# Interface mutations in a minibinder against a Thermoprotei zinc/iron-chelating domain-containing protein

The starting design was an 88-residue minibinder that lay against a zinc/iron-chelating domain-containing protein from Thermoprotei, mainly through its second helix. All structures and binding outcomes here are predictions, with no experimental measurements behind them.

Target sequence: MYVKPLCPKNCFKCCLNTEMILAPSDIAKLEALGFSKDEFTYFDGFFWRLRNINGKCVFLNDKGKCTIYRYRPLGCRAYPVIYVEGLGFTFDEECPAINTLTTKDLAIGKELIKKILSEYGIKL

Starting design: SRERRRELRREAEEIYREIRREREILRNQPPEDHDETGLIIAQMVSAARGFLRGEDVSVRIGENTLDLTQDPARGLRRLRELLEKAKQ

Predicted starting complex, target first:
Amino acid sequence: MYVKPLCPKNCFKCCLNTEMILAPSDIAKLEALGFSKDEFTYFDGFFWRLRNINGKCVFLNDKGKCTIYRYRPLGCRAYPVIYVEGLGFTFDEECPAINTLTTKDLAIGKELIKKILSEYGIKL
Amino acid sequence: SRERRRELRREAEEIYREIRREREILRNQPPEDHDETGLIIAQMVSAARGFLRGEDVSVRIGENTLDLTQDPARGLRRLRELLEKAKQ
């Protein structure tokens, strides 16, 4: 289950300066693939978040492609539907494909984010 | 003309600020499900921002289409109409 934006060719804006929350299950899946936790995530005091290197997601390669696309975290599958602490559900206005979303995509994105938060014991 | 393009840009900046104000209003309402209105507002923000950045804008906003590239004057009038409808 995932949100299906019609992204422009070669777009990787969602992978620049990401603050994507990783569910515990996302972390476990990536560790099972052989990645070290410290390699791809950091703890901000409340949530585990996807790590950047030089302003780019650790999994964004030099060709602008996600090296773990098939195994994307729940939050990346919900994007551009996002959750912002203090604000709740919202959208990343920087995503150029936001205008291709439907209300079905919104419902899917909210379900994915609710799953992330439920893994942290947070019920919306 | 150059003067007309500056006038259209100023109009777009005004509409953009209004759309963002409506987004803040929606965010400050009690927790109720305003999902569709929120999506429409976010799509309007993206369209207006794209135009102001000089990008081609031919996009979907809810069930409607919006073109700010071929006829910006007409497109901005339509964007304002969609904004007024979303305020209801």

Along binder helix 2, Leu39 and Ala42 rested on target Phe91, Gln43 hydrogen-bonded to the target backbone at Ile98 and Leu101, and Ser46 bonded to target Asn99. Salt bridges flanked this centre: binder Asp35 paired with target Lys110, and binder Arg23, Arg49 and Arg53 with the target's acidic loop at Glu93 and Glu94. The binder's first strand met target Asn99 through Val59 and Arg60. Each mutant was made from, and compared with, the best design so far, termed the baseline.

## 1. Asp35→Gln/Gln43→Leu

Asp35→Gln/Gln43→Leu was predicted to bind more weakly than the starting design. The mutant could not be placed reliably, but Gln35 lacks the charge that paired with target Lys110, and the Leu43 side chain cannot hydrogen-bond to the target backbone. Either loss may have mattered.

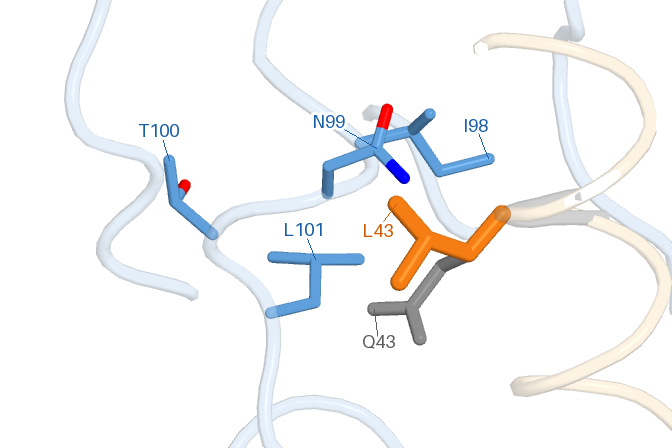
Gln43→Leu overlaid on the earlier pose, with the old side chain gray, the new one orange, and target Ile98, Asn99, Thr100 and Leu101 blue. In every panel, a dashed line is a polar contact in that particular model; only those that persist from model to model count as bonds in the text.

## 2. Arg53→Lys/Arg60→Ser

Arg53→Lys/Arg60→Ser was less likely to bind, by the model, and its pose was uncertain. Arg53 had formed a salt bridge with target Glu94, which the shorter lysine might reach less easily. Arg60 had bonded to target Asn99 through its backbone, which serine could also do in principle.

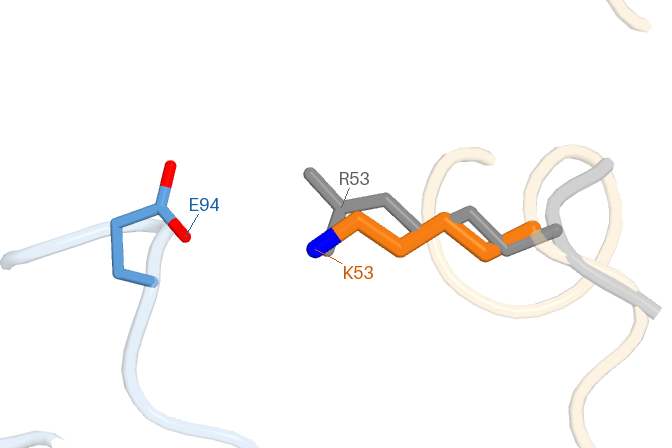
Arg53→Lys beside target Glu94.

## 3. Leu39→Val/Val45→Ile

Leu39→Val/Val45→Ile was predicted to bind better and became the baseline. Val39 kept contact with target Phe91 but exchanged Leu101 and Thr102 for Thr90 and Leu106, while Ile45, like valine, lay against target Glu93. The binder shifted, gaining contacts with target Leu87, Gly88 and Phe89 while losing, among others, its Arg53 salt bridge and the Arg27 hydrogen bond to target Thr90. The smaller residue 39 may have let the helix settle differently, although neither mutation was tested alone.

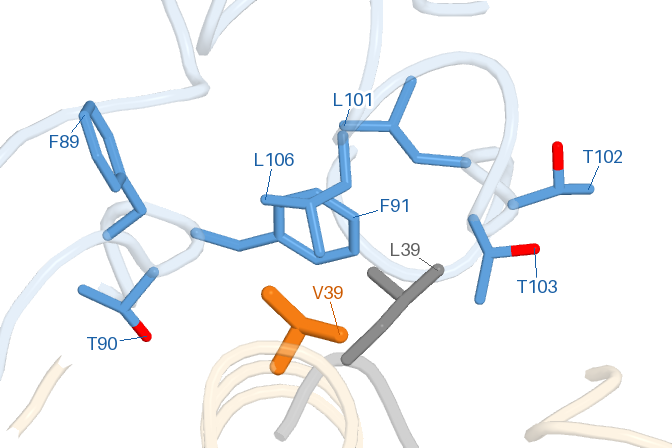
Leu39→Val among target Thr90, Phe91, Leu101, Thr102 and Leu106.

## 4. Ile45→Val/Arg60→Asp

Ile45→Val/Arg60→Asp was predicted to be strongly deleterious, and no dependable pose emerged. Valine had been accommodated against target Glu93 in the starting design, which casts suspicion on Asp60. However, Arg60 only grazed target Asn99 in the baseline, so the contacts do not explain the size of the effect.

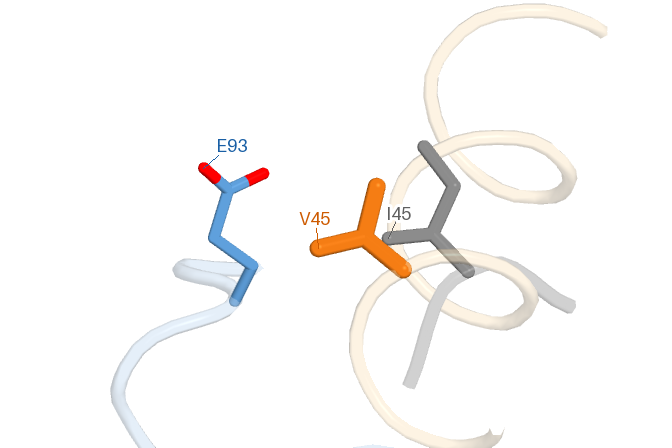
Ile45→Val beside target Glu93.

## 5. Gln43→Thr/Ala47→Glu

Much weaker binding was predicted for Gln43→Thr/Ala47→Glu, whose placement was unresolved. Gln43 had touched target Phe91 while bonding to the backbone of Ile98 and Leu101, and threonine is probably too short to do both. Glu47 also added bulk and charge near target Asn99.

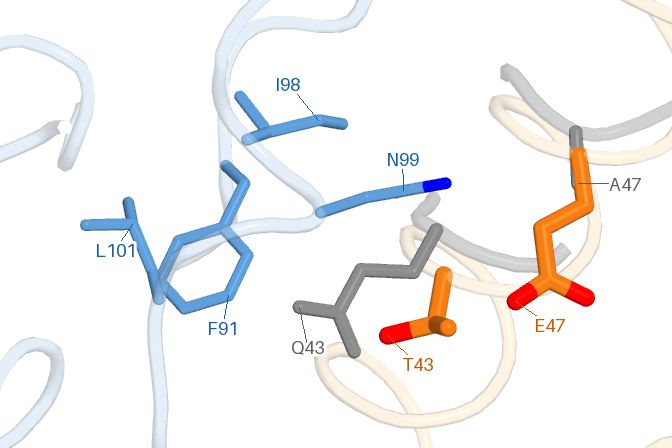
Gln43→Thr/Ala47→Glu overlaid on the earlier pose, with target Phe91, Ile98, Asn99 and Leu101.

## 6. Ala42→Ile/Arg60→His

Ala42→Ile/Arg60→His was predicted to destabilize the complex severely. Ala42 had sat directly on target Phe91, where a branched side chain could force the helix away. Without a trustworthy pose this remained an inference, and His60 may have contributed.

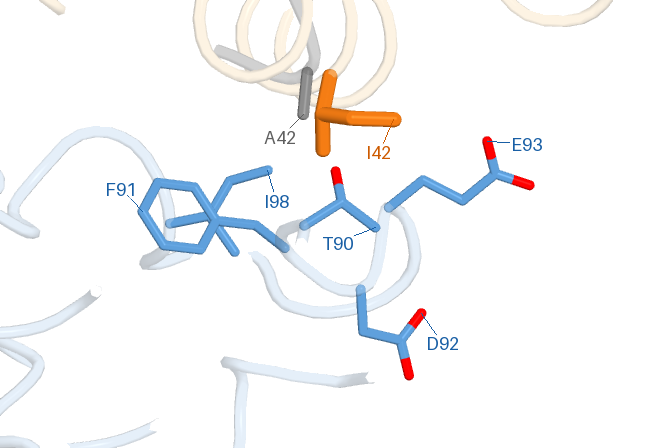
Ala42→Ile near target Thr90, Phe91, Glu93 and Ile98.

## 7. Ile45→Glu/Ser46→Glu

By the model, Ile45→Glu/Ser46→Glu was far less likely to bind. The old side chains had touched target Glu93 and Ile98, respectively. No clear arrangement was found for the mutant, but two carboxylates beside the acidic loop would plausibly be repelled.

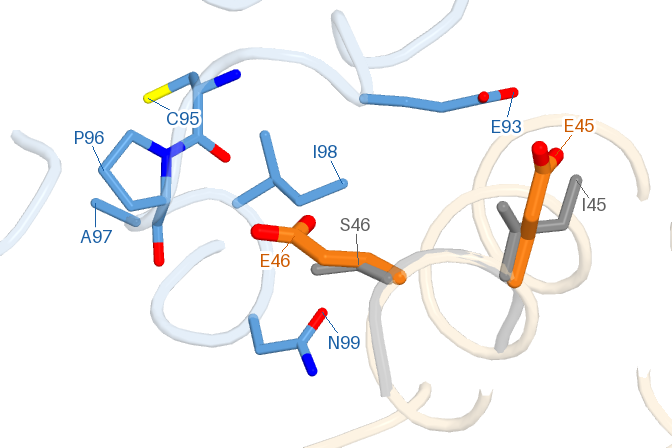
Ile45→Glu/Ser46→Glu overlaid on the earlier pose, with target Glu93, Cys95, Ile98 and Asn99.

## 8. Ala47→Phe/Val59→Ser

Ala47→Phe/Val59→Ser was predicted to be neutral and was not retained. Phe47, like alanine, scarcely reached target Asn99, whereas Ser59 kept valine's contact with that residue and added a hydrogen bond. Binder Arg60 gained contacts and Pro31 lost one. The new hydrogen bonds may only have repaid the cost of removing water from polar groups.

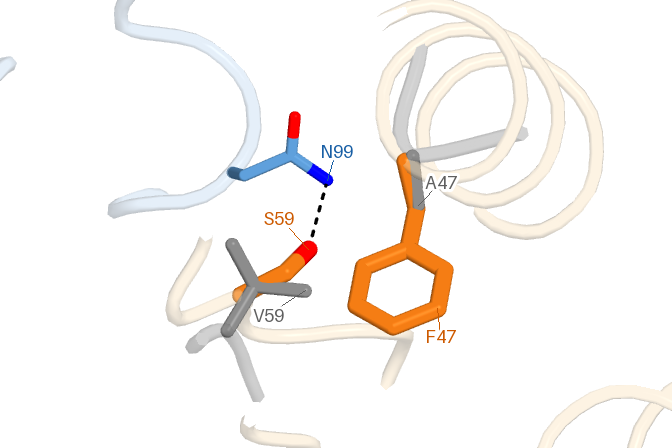
Ala47→Phe/Val59→Ser around target Asn99.

## 9. Arg23→His/Val59→Ile

Arg23→His/Val59→Ile was predicted to bind far worse, with no well-defined pose. From helix 1, Arg23 had both touched target Leu87 and paired with Glu93, and histidine, shorter and mostly uncharged, probably could not replace it. Extra bulk at Ile59, next to target Asn99, was another possible cause.

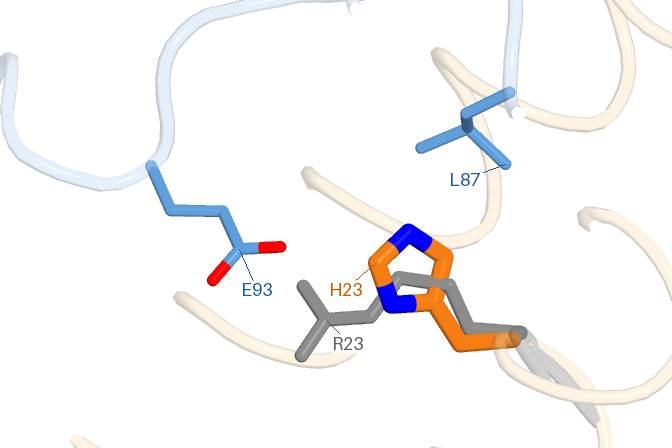
Arg23→His overlaid on the earlier pose, with target Leu87 and Glu93.

## 10. Asp35→Glu/Ser46→Asn

Asp35→Glu/Ser46→Asn was predicted to bind more tightly, and both mutations were carried forward. Glu35 preserved the salt bridge to target Lys110 and lay against Leu106 and Lys110 instead of Phe89. Asn46 kept serine's contact with target Ile98 and added hydrogen bonds to Asn99 and the backbone of Glu93 and Cys95. Slightly greater reach seemed to suit both sites, though their contributions were not separated.

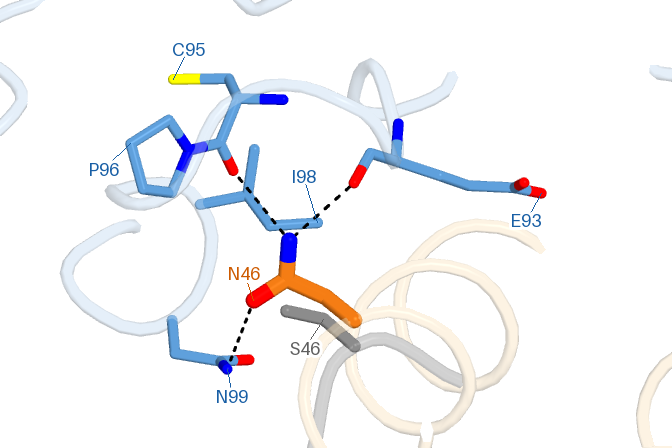
Ser46→Asn beside target Glu93, Cys95, Pro96, Ile98 and Asn99.

## 11. Glu3→Arg/Glu14→Arg/Arg23→Lys/Gly50→Ala

Glu3→Arg/Glu14→Arg/Arg23→Lys/Gly50→Ala was predicted to be beneficial and became the baseline. Lys23 reproduced arginine's contacts with target Leu87 and Glu93, and the other mutated positions made no persistent contact before or after. Target Asn99 gained a hydrogen bond with the binder's Gln43 backbone and lost one with Asn46. These contacts offered no clear explanation, but added positive charge may have complemented the acidic loop, or Ala50 may have steadied helix 2.

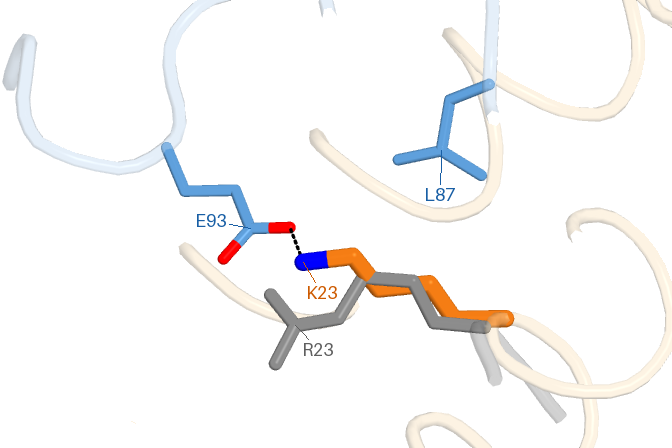
Arg23→Lys with target Leu87 and Glu93.

## 12. Glu35→Asp/Arg49→Lys

Glu35→Asp/Arg49→Lys was predicted to bind about as well as the baseline, which was kept. Asp35 lost packing against the target helix but still paired with its Lys110. Lys49 gave up the salt bridges to target Glu93 and Glu94, a loss perhaps offset by new contacts from binder Gly38, Asn46 and Arg60.

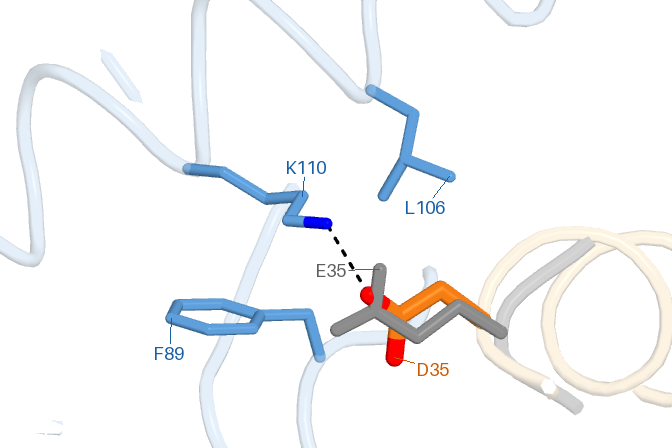
Glu35→Asp near target Phe89, Leu106 and Lys110.

## 13. Ala42→Ser/Gln43→Arg

Ala42→Ser/Gln43→Arg was predicted to bind much more weakly. Ser42 traded alanine's nonpolar contact with target Phe91 for hydrogen bonds to Thr90 and the Phe91 backbone. Arg43 still bonded to the target backbone at Ile98 and Leu101 but lost glutamine's hold on Asn99, and binder Arg49 lost its bridge to target Glu93. The added hydrogen bonds apparently did not compensate for a poorer fit.

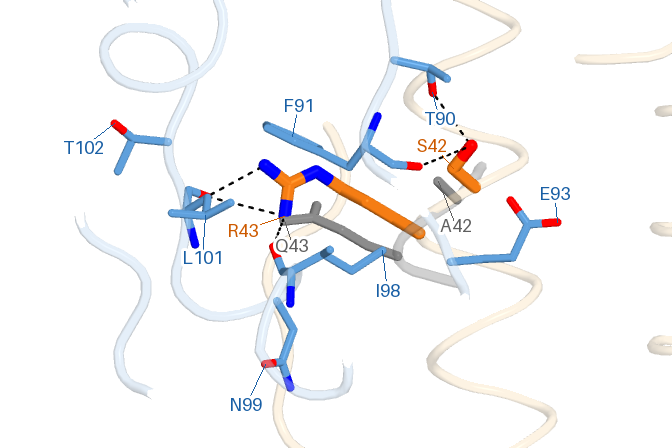
Ala42→Ser/Gln43→Arg among target Thr90, Phe91, Ile98, Asn99 and Leu101.

## 14. Glu35→Phe/Gln43→Arg

A strongly deleterious effect was predicted for Glu35→Phe/Gln43→Arg, which could not be positioned with confidence. Phe35 removed the acidic partner of target Lys110, and Arg43 put a long, charged side chain where glutamine had fitted against target Phe91, Ile98 and Asn99. Both may have contributed.

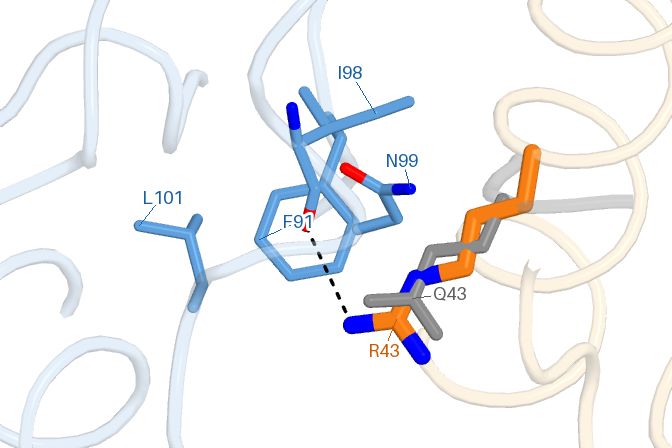
Gln43→Arg with target Phe91, Ile98, Asn99 and Leu101.

## 15. Glu35→Ala/Arg49→Glu

Glu35→Ala/Arg49→Glu was predicted to destabilize the complex. Both positions lost their salt bridges: Ala35 only brushed target Lys110, and Glu49 made no lasting contact, probably because target Glu93 and Glu94 repelled it. Binder Lys23 and Arg27 also lost contact with target Leu87.

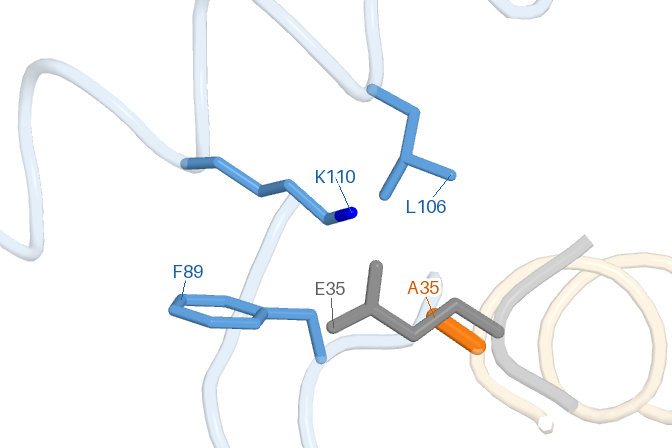
Glu35→Ala near target Phe89, Leu106 and Lys110.

## 16. Glu35→Arg/Ala42→Met

Glu35→Arg/Ala42→Met was much less likely to bind, by the model, and its orientation was uncertain. Arg35 would face a like charge in target Lys110, and Met42 would probably crowd target Phe91, where alanine had sufficed.

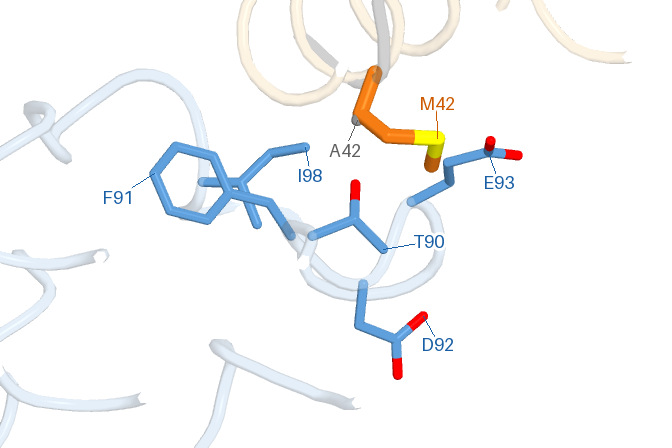
Ala42→Met overlaid on the earlier pose, with target Thr90, Phe91, Glu93 and Ile98.

## 17. Glu35→Phe/Arg60→Ser

Glu35→Phe/Arg60→Ser was predicted to bind far worse and yielded no reliable structure of the complex. Loss of the salt bridge to target Lys110 was a plausible cause. Arg60 had bonded to target Asn99 only through its backbone, yet a cost from Ser60 could not be excluded.

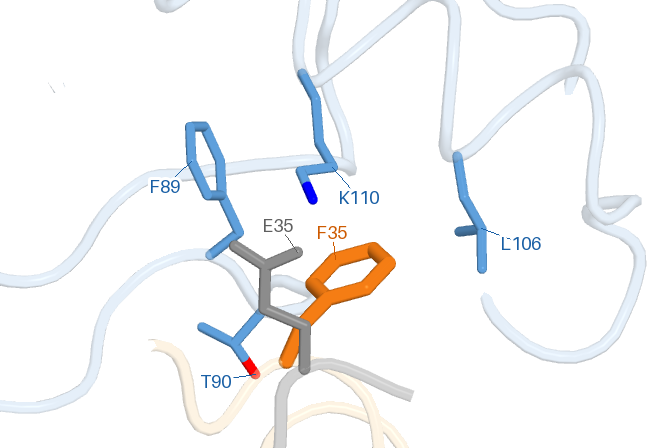
Glu35→Phe near target Phe89, Thr90, Leu106 and Lys110.

## 18. Ile40→Leu/Thr65→Arg

Ile40→Leu/Thr65→Arg was predicted to stabilize the complex and was retained. Neither position, in helix 2 and strand 2 respectively, touched the target consistently before or after. Elsewhere, binder Leu26 reached target Leu87 and the Gly38 backbone bonded to target Thr90, while binder Pro31, Val39 and Gln43 gave up contacts with target Gly88, Leu106 and the Ile98 backbone, respectively. The effect was presumably indirect, through internal packing or overall charge.

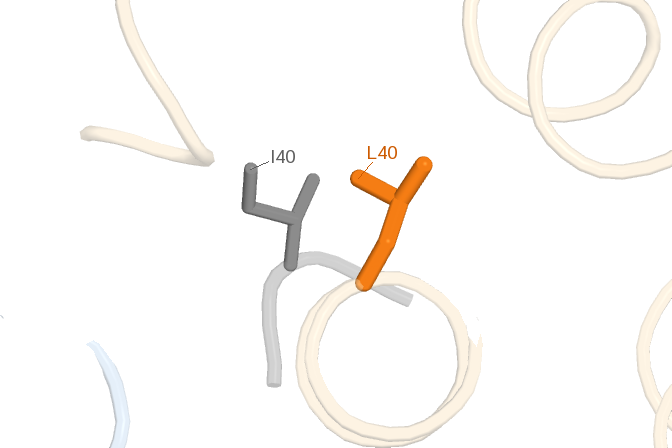
Ile40→Leu, with no target residue close enough to be drawn.

## The final design and what the target favors

This last mutant was the best design overall and was predicted to bind far better than the start. It carried Glu3→Arg/Glu14→Arg/Arg23→Lys/Asp35→Glu/Leu39→Val/Ile40→Leu/Val45→Ile/Ser46→Asn/Gly50→Ala/Thr65→Arg.

Final design: SRRRRRELRREAERIYREIRREKEILRNQPPEDHEETGVLIAQMINAARAFLRGEDVSVRIGENRLDLTQDPARGLRRLRELLEKAKQ

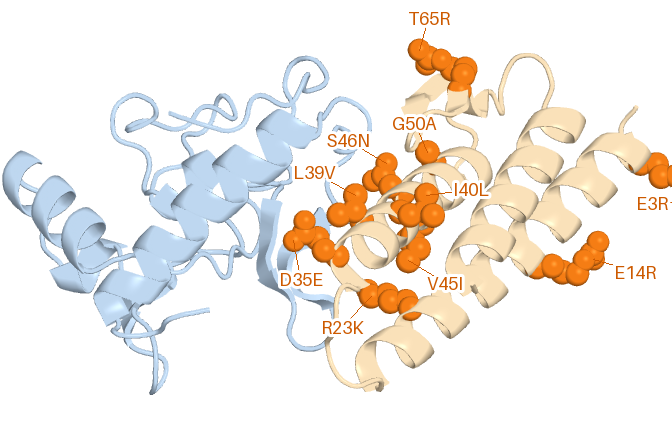
The final complex, with the target pale blue, the binder pale orange and side chains that differ from the start as orange spheres.

Because mutations always came in groups, preferences at single positions remain inferences. At the centre of the interface, the predictions favored compact nonpolar side chains, Val39 and Ala42, against target Phe91, with Ile45 alongside target Glu93. They also favored the neutral amides Gln43 and Asn46 along the target loop from Glu93 to Asn99.

Around this centre they favored complementary charge: an acid at binder position 35 for target Lys110, and basic residues at 23 and 49 for the acidic loop, joined in the final design by Arg20. Binder helix 1 also covered target Leu87. The predictions argued against bulk or polarity at binder position 42, replacing Gln43, removing the acid at 35, and placing acids at 45, 46 or 49. They also favored keeping Arg60, although its contacts did not reveal why.